# Nanobody designs against a bacterial riboflavin kinase

An aspartate on a strand of bacterial riboflavin kinase marked this site, where it formed hydrogen bonds with the backbone of the starting nanobody. Charged loops and the face of a helix lay beside it.

Target sequence: MKFSAHVISGTGKGKKLGFPTLNLEMSEVPEIEEGVYSCFARLGKGGIRVPAVMHFGSRPTLGTEPSCEVHILDHKIALPPQYLTVELADKIRDIRDFGTSEKLAEQLGKDTEAARAMLCVSC

Starting nanobody: QVQLVESGGGLVQAEGSLRLSCLVSGDVTFFGLMGWYRQAPGKQREFVARIDYYGDPKYADSVRGRFTISKDNSKKTLYLQMGSLQPEDTAVYYCRLGNVLSYWGQGTQVTVSS

Predicted complex (target, then binder):
Amino acid sequence: MKFSAHVISGTGKGKKLGFPTLNLEMSEVPEIEEGVYSCFARLGKGGIRVPAVMHFGSRPTLGTEPSCEVHILDHKIALPPQYLTVELADKIRDIRDFGTSEKLAEQLGKDTEAARAMLCVSC
Amino acid sequence: QVQLVESGGGLVQAEGSLRLSCLVSGDVTFFGLMGWYRQAPGKQREFVARIDYYGDPKYADSVRGRFTISKDNSKKTLYLQMGSLQPEDTAVYYCRLGNVLSYWGQGTQVTVSS
Repeated sequence: MKFSAHVISGTGKGKKLGFPTLNLEMSEVPEIEEGVYSCFARLGKGGIRVPAVMHFGSRPTLGTEPSCEVHILDHKIALPPQYLTVELADKIRDIRDFGTSEKLAEQLGKDTEAARAMLCVSC
Repeated sequence: QVQLVESGGGLVQAEGSLRLSCLVSGDVTFFGLMGWYRQAPGKQREFVARIDYYGDPKYADSVRGRFTISKDNSKKTLYLQMGSLQPEDTAVYYCRLGNVLSYWGQGTQVTVSS
């Protein structure tokens, strides 16, 4: 499944946990289950295609409203693009409350390693 | 192509046990979300159990405590251990691989007699 959505301003909470994200306009995300997904992201029109992790839903550990957030693996984003094209691979896990932000950050690290494996980044 | 083949179904008496297997074959590197669904005659297909990338399970309320989902990544096999079987567990059981693009098995019949 492949879709495009505009990048919007976020809260910056992922960045404070060491996992900066690009926030997507929720009305442009297809009707899918909430969850954490492995995917590829294309950075704007004609941009590079990079491995990513997409968080679609709330973050109960942080008490946030539902959002769609994409963490790009292995690339620094100097200037956020106006939109992303997302190519979903598969769901890694459901949304969960991890109790503390430290445990959430630990899980986000595991999610990036899971995405690398599922997307065959180092194959 | 990705193919899923269920096995282990059959006829069993109430309170009995069965173990279902789902062998995944084809061009797939790593497994994301996997699960079991079932469909009884005249009913809609319903969720039974699923297991995520990390091996963490989730169960339908009707089977929690009686069924155990597991997987073996090296054998590319998903399992469902079914215990304390009741006649209402009678259904065709389907294996599912993936949540975004799903592959389904052909199903295996489970019949529980009283």

Numbering is sequential along each chain and follows no antibody scheme. The nanobody's CDR1 and CDR3 loops met that aspartate, D90, while CDR2 reached target I92, R93 and the helix spanning Q107 to M118. All structures and binding outcomes here were computed, not measured. Each design was compared with its parent, the best design up to that point.

## 1. G98→L

Replacing G98 in CDR3 with leucine gave a far poorer predicted binder. The glycine had only grazed target D90, and the leucine merely brushed target E33 and K91. Neighbouring binder N99 lost its backbone hydrogen bond to D90 and its packing on K91. Despite some new packing nearby, the added bulk probably unsettled the loop.

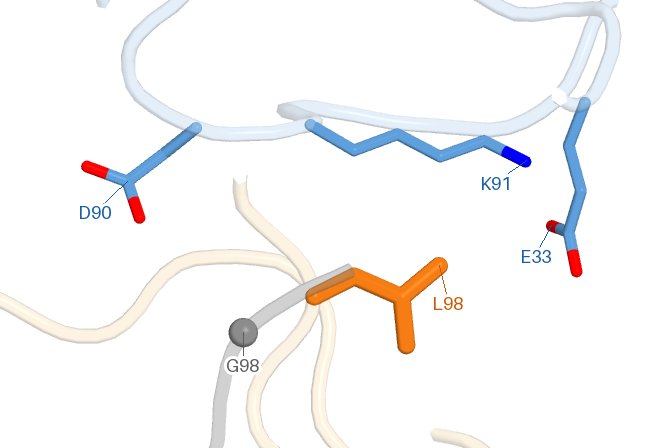
G98→L is shown with the old side chain gray, the new one orange, and target E33, D90 and K91 blue. Only one of the repeated predictions is pictured each time, with dashes for its possible hydrogen bonds; the description keeps to bonds found in a majority of the models.

## 2. F30→W and D52→A

With F30→W in CDR1 and D52→A in CDR2, the design was a much poorer predicted binder. In the parent, F30 lay against target M118 and D52 against target R93. The variant could not be placed reliably on the target, so neither the larger ring nor the missing carboxylate could be singled out.

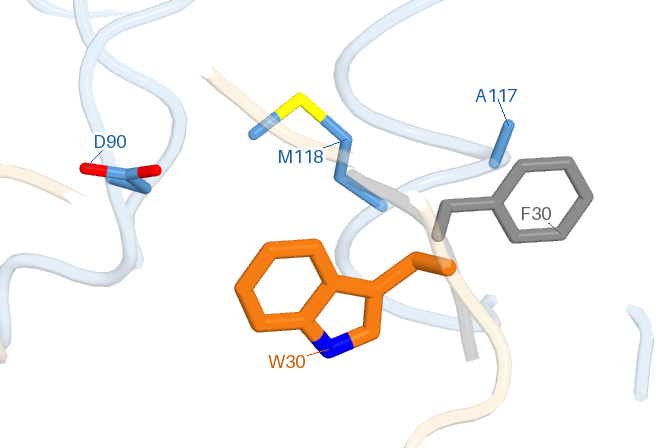
F30→W is shown near target D90, A117 and M118, with the variant laid onto the parent's pose.

## 3. R50→D

The charge reversal R50→D in CDR2 produced a comparable predicted binder, and the parent was kept. Arginine had formed salt bridges with target E33 and D94 while sitting near the positive target K91. Aspartate made no lasting contact. Relief of that repulsion may have offset the lost bridges.

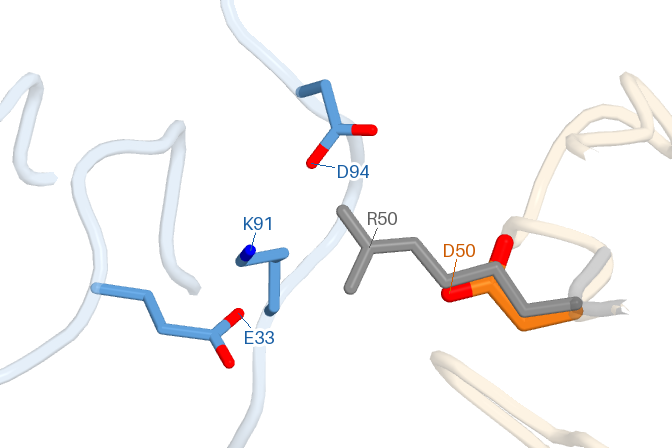
R50→D is shown with target E33, K91 and D94.

## 4. N99→L

N99→L in CDR3 made a better predicted binder and became the parent. Asparagine had hydrogen-bonded to target E33 and Y37. Leucine gave up those bonds, packed against target E33 and K91, and kept the backbone hydrogen bond to target D90. Charged side chains have nonpolar stems, which may have suited a hydrophobic neighbour.

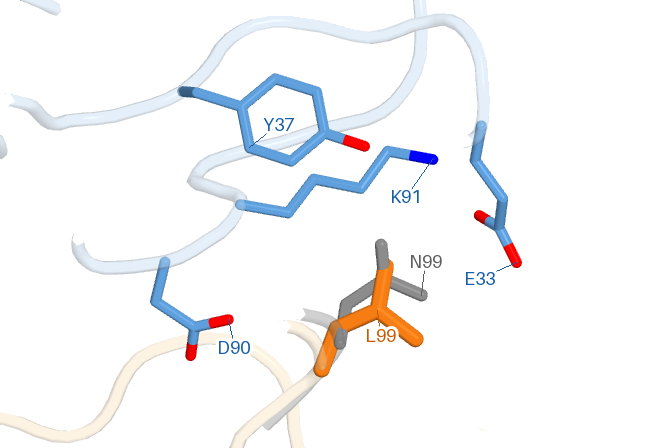
N99→L is shown with target E33, Y37, D90 and K91.

## 5. V28→I and F30→K

Together, the CDR1 replacements V28→I and F30→K yielded a better predicted binder, and both were carried forward. Position 28 had no persistent target contact before or after. In this parent F30 rested on target A117, whereas lysine only skimmed A117, M118, C120 and C123.

The backbone of binder G32 and L33 gained hydrogen bonds to target D90, and L33 also paired with the backbone of target K91, although CDR3 lost some packing. Closer seating of CDR1 on the strand could explain the gain, but neither replacement was tested alone.

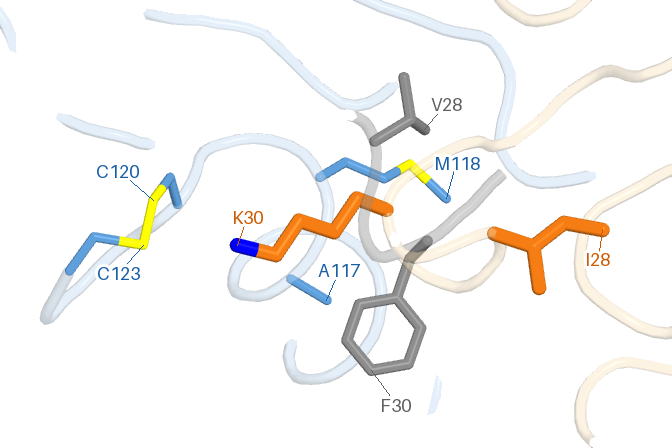
F30→K and V28→I are shown with target A117, M118, C120 and C123.

## 6. F31→L and Y54→A

Combining F31→L in CDR1 with Y54→A in CDR2 left a far poorer predicted binder, with no dependable pose. F31 had only lightly touched target D90 and M118. Y54 had packed against target I92, R93, Q107 and K110 and hydrogen-bonded to the helix at Q107, K110 and D111. Removing the tyrosine seemed the likelier cause, though the pairing left this unproven.

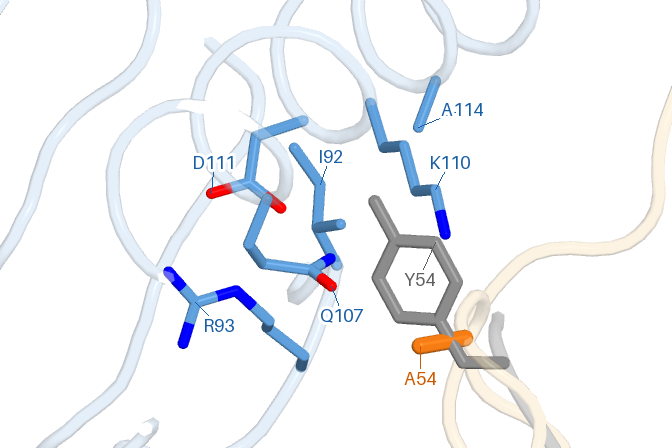
Y54→A is shown with target I92, R93, Q107, K110, D111 and A114.

## 7. Y54→R

The design carrying Y54→R was a poorer predicted binder. Arginine retained packing and a hydrogen bond with target Q107, but lost the tyrosine's other contacts and approached the like charge of target R96. Binder Y53 found new partners while losing its backbone bond to target I92. A neutral ring with a hydroxyl apparently fitted between strand and helix better than a flexible cation.

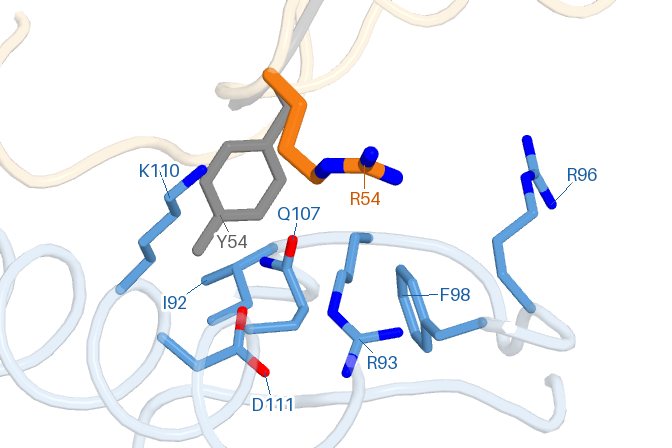
Y54→R is shown with target residues including I92, R96, Q107 and D111.

## 8. Y53→M

Y53→M in CDR2 resulted in a much poorer predicted binder. Methionine still lay against target A114 and M118, but lost both the packing and the backbone hydrogen bond with target I92. The links from binder L33 to target K91 and from binder K58 to target D94 also disappeared. The rigid ring may have held the surrounding backbone in register with the strand.

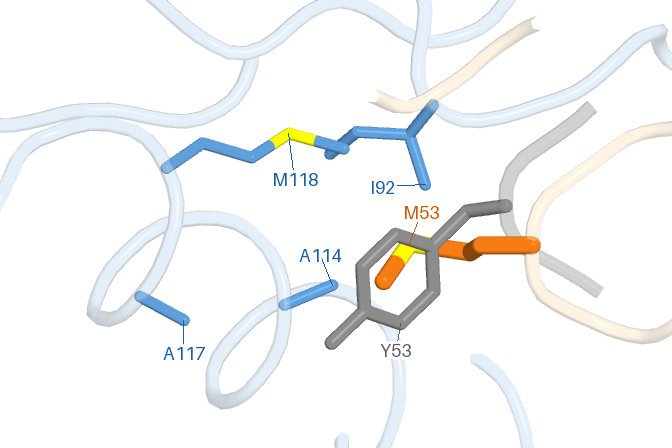
Y53→M is shown with target I92, A114, A117 and M118.

## 9. R50→N

With R50→N, the nanobody became a poorer predicted binder. Like aspartate earlier, asparagine lost the salt bridges to target E33 and D94 and made no stable contact. Binder K58 also came near the like charge of target K91. A negative residue might better offset these nearby positive charges, but the contacts did not clearly explain why the two replacements differed.

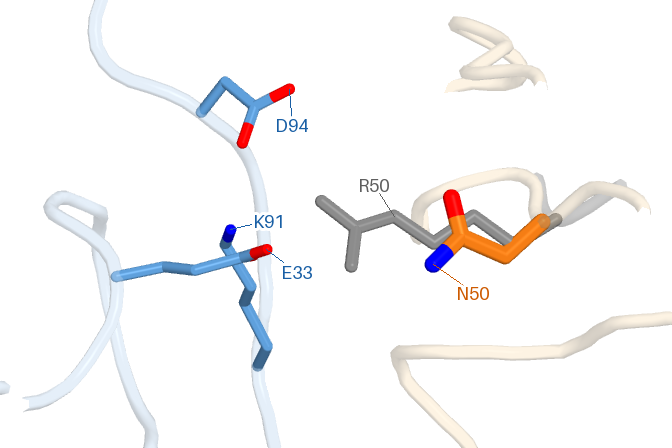
R50→N is shown with target E33, K91 and D94.

## 10. R50→F and Y53→S

The CDR2 pair R50→F and Y53→S gave a far poorer predicted binder that docked differently. Position 50 left its acidic partners and packed on target A114, A117 and M118, largely the patch Y53 had covered. Serine only grazed target E113. Removing one aromatic ring and adding another elsewhere may together have encouraged the shift.

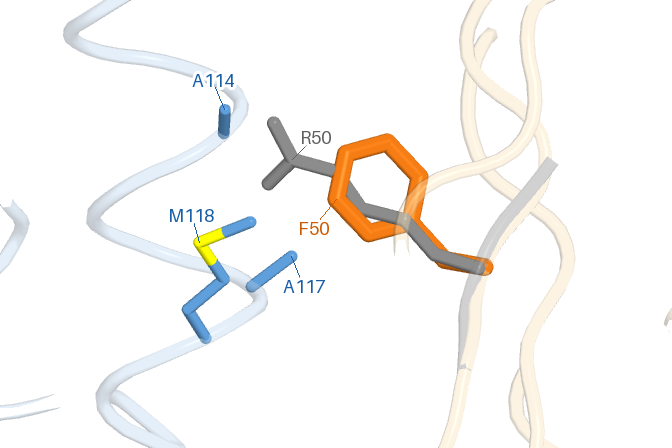
R50→F is shown with target A114, A117 and M118, with the parent laid onto the new pose.

## 11. G32→E

G32→E in CDR1 made the design a much poorer predicted binder. Glycine's backbone had hydrogen-bonded to target D90, while glutamate lay against target M118 instead. Binder L33 lost its backbone bonds to target D90 and K91, and new CDR3 contacts did not compensate. A long acidic side chain probably hindered close approach to D90.

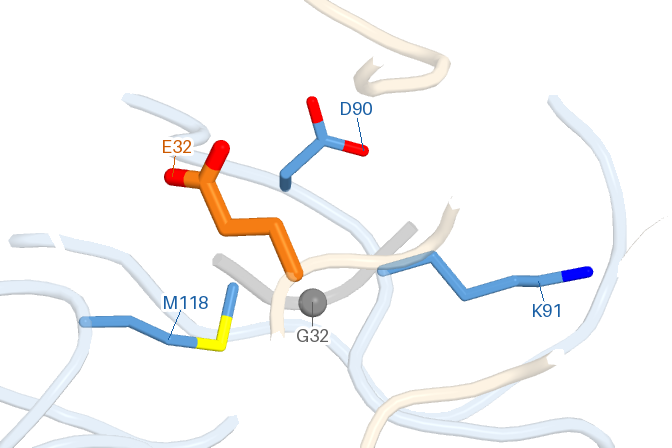
G32→E is shown with target D90, K91 and M118.

## 12. F31→V and K58→P

Introducing F31→V in CDR1 and K58→P in CDR2 produced a poorer predicted binder. Valine, like phenylalanine, made only glancing contact with target D90 and M118. Proline removed the salt bridge to target D94. Binder L33 also lost its backbone bond to target K91, and Y54 let go of target Q107. The missing bridge or proline's constrained backbone could have contributed, but so could the valine.

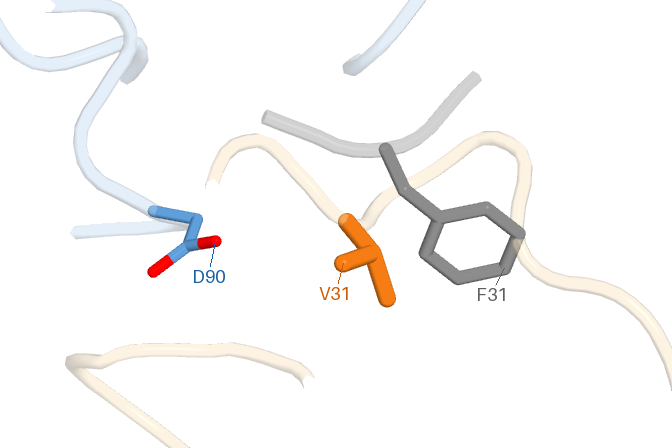
F31→V is shown with target D90.

## 13. L99→R

L99→R in CDR3 gave a better predicted binder, which became the parent. Leucine had by then been packing on target Y37 and D90. Arginine kept the backbone hydrogen bond to D90, lay along target K91 and formed a salt bridge with target E33, which binder R50 released. Binder V100 gained a backbone bond to D90 and packing on Y37. These gains apparently outweighed the like charge of K91 and the loss of binder L33's backbone bonds.

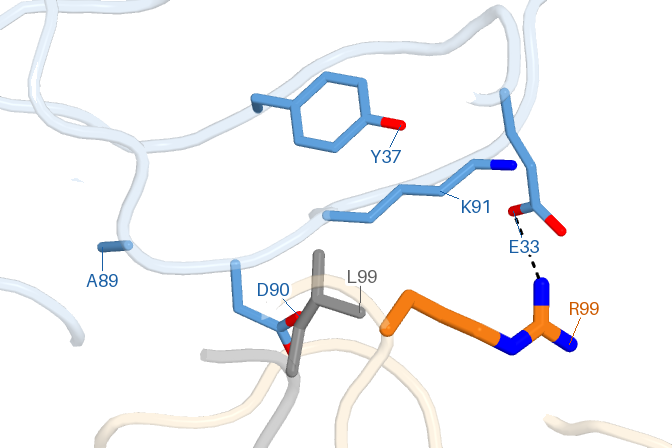
L99→R is shown with target E33, Y37, A89, D90 and K91.

## 14. G98→P

The G98→P design was a far poorer predicted binder. Light contact with target D90 gave way to light contact with target E33 and K91. Binder R99 lost its salt bridge to E33, and binder G32 its backbone bond to D90. Since leucine had also fared badly here, the loop probably depended on glycine's small size or backbone freedom.

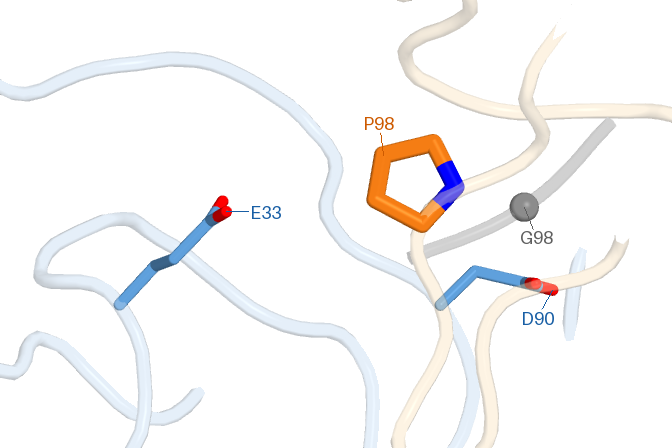
G98→P is shown with target E33 and D90.

## 15. T29→S and L33→A

T29→S and L33→A, both in CDR1, led to a much poorer predicted binder. Serine lost threonine's faint contact with target A117 and M118. Alanine made a backbone hydrogen bond with target K91 but lacked leucine's packing on K91 and I92, and binder V100 lost its hold on target D90. The lost leucine packing was a plausible cause, though it was not isolated.

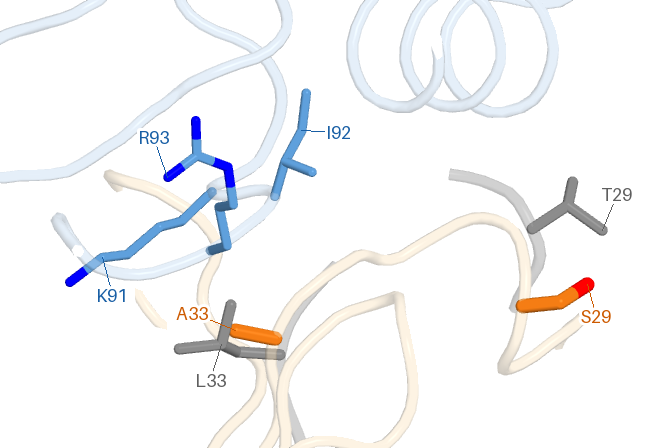
L33→A and T29→S are shown with target K91, I92 and R93.

## 16. D52→E

Lengthening a CDR2 side chain through D52→E yielded a poorer predicted binder. Glutamate kept the packing on target R93 and added a salt bridge to target R96 and a hydrogen bond to the backbone of target D94. However, it approached D94's negative charge, and binder Y53 and Y54 both lost their packing on target I92. The new polar contacts seemed to come at the tyrosines' expense.

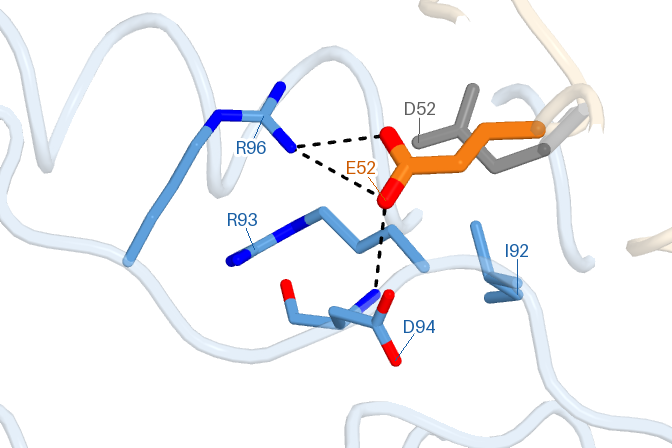
D52→E is shown with target I92, R93, D94 and R96.

## The resulting nanobody and the site's preferences

Design 13 was the best overall and a far better predicted binder than the start, with a confidently modelled interface. Its net replacements were V28→I, F30→K and N99→R.

Final sequence: QVQLVESGGGLVQAEGSLRLSCLVSGDITKFGLMGWYRQAPGKQREFVARIDYYGDPKYADSVRGRFTISKDNSKKTLYLQMGSLQPEDTAVYYCRLGRVLSYWGQGTQVTVSS

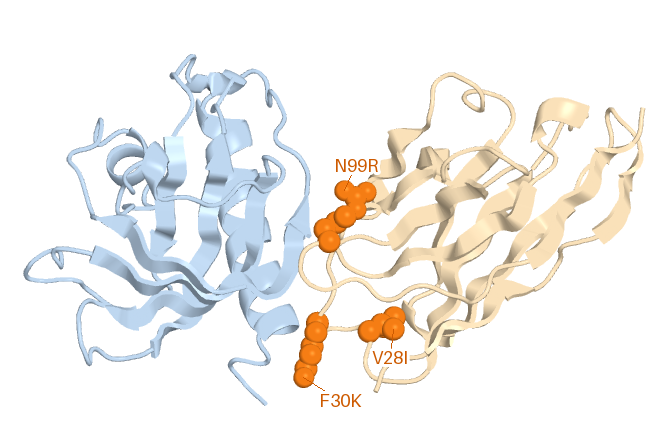
The whole final complex is shown with the target pale blue, the binder pale orange and the side chains that differ from the start as orange spheres.

The predictions favored a binder that held the target's D90 to R93 strand and the adjacent helix together. In CDR2, that meant tyrosines at 53 and 54, both packing on target I92, with Y53 reaching target M118 and Y54 bonding to target Q107 and D111. The shorter acid was preferred at 52. Binder R50 and D56 paired with target D94 and R96, although position 50 also tolerated aspartate and 56 was never varied.

In CDR3, arginine was favored at 99, within reach of target E33, beside a hydrophobic V100 covering target Y37 and L88. In CDR1, the favored combination was I28 and K30, with L33 packing on the strand. The predictions argued against replacing the glycines at 32 and 98, giving up either tyrosine ring, or adding polar contacts at the cost of packing on target I92.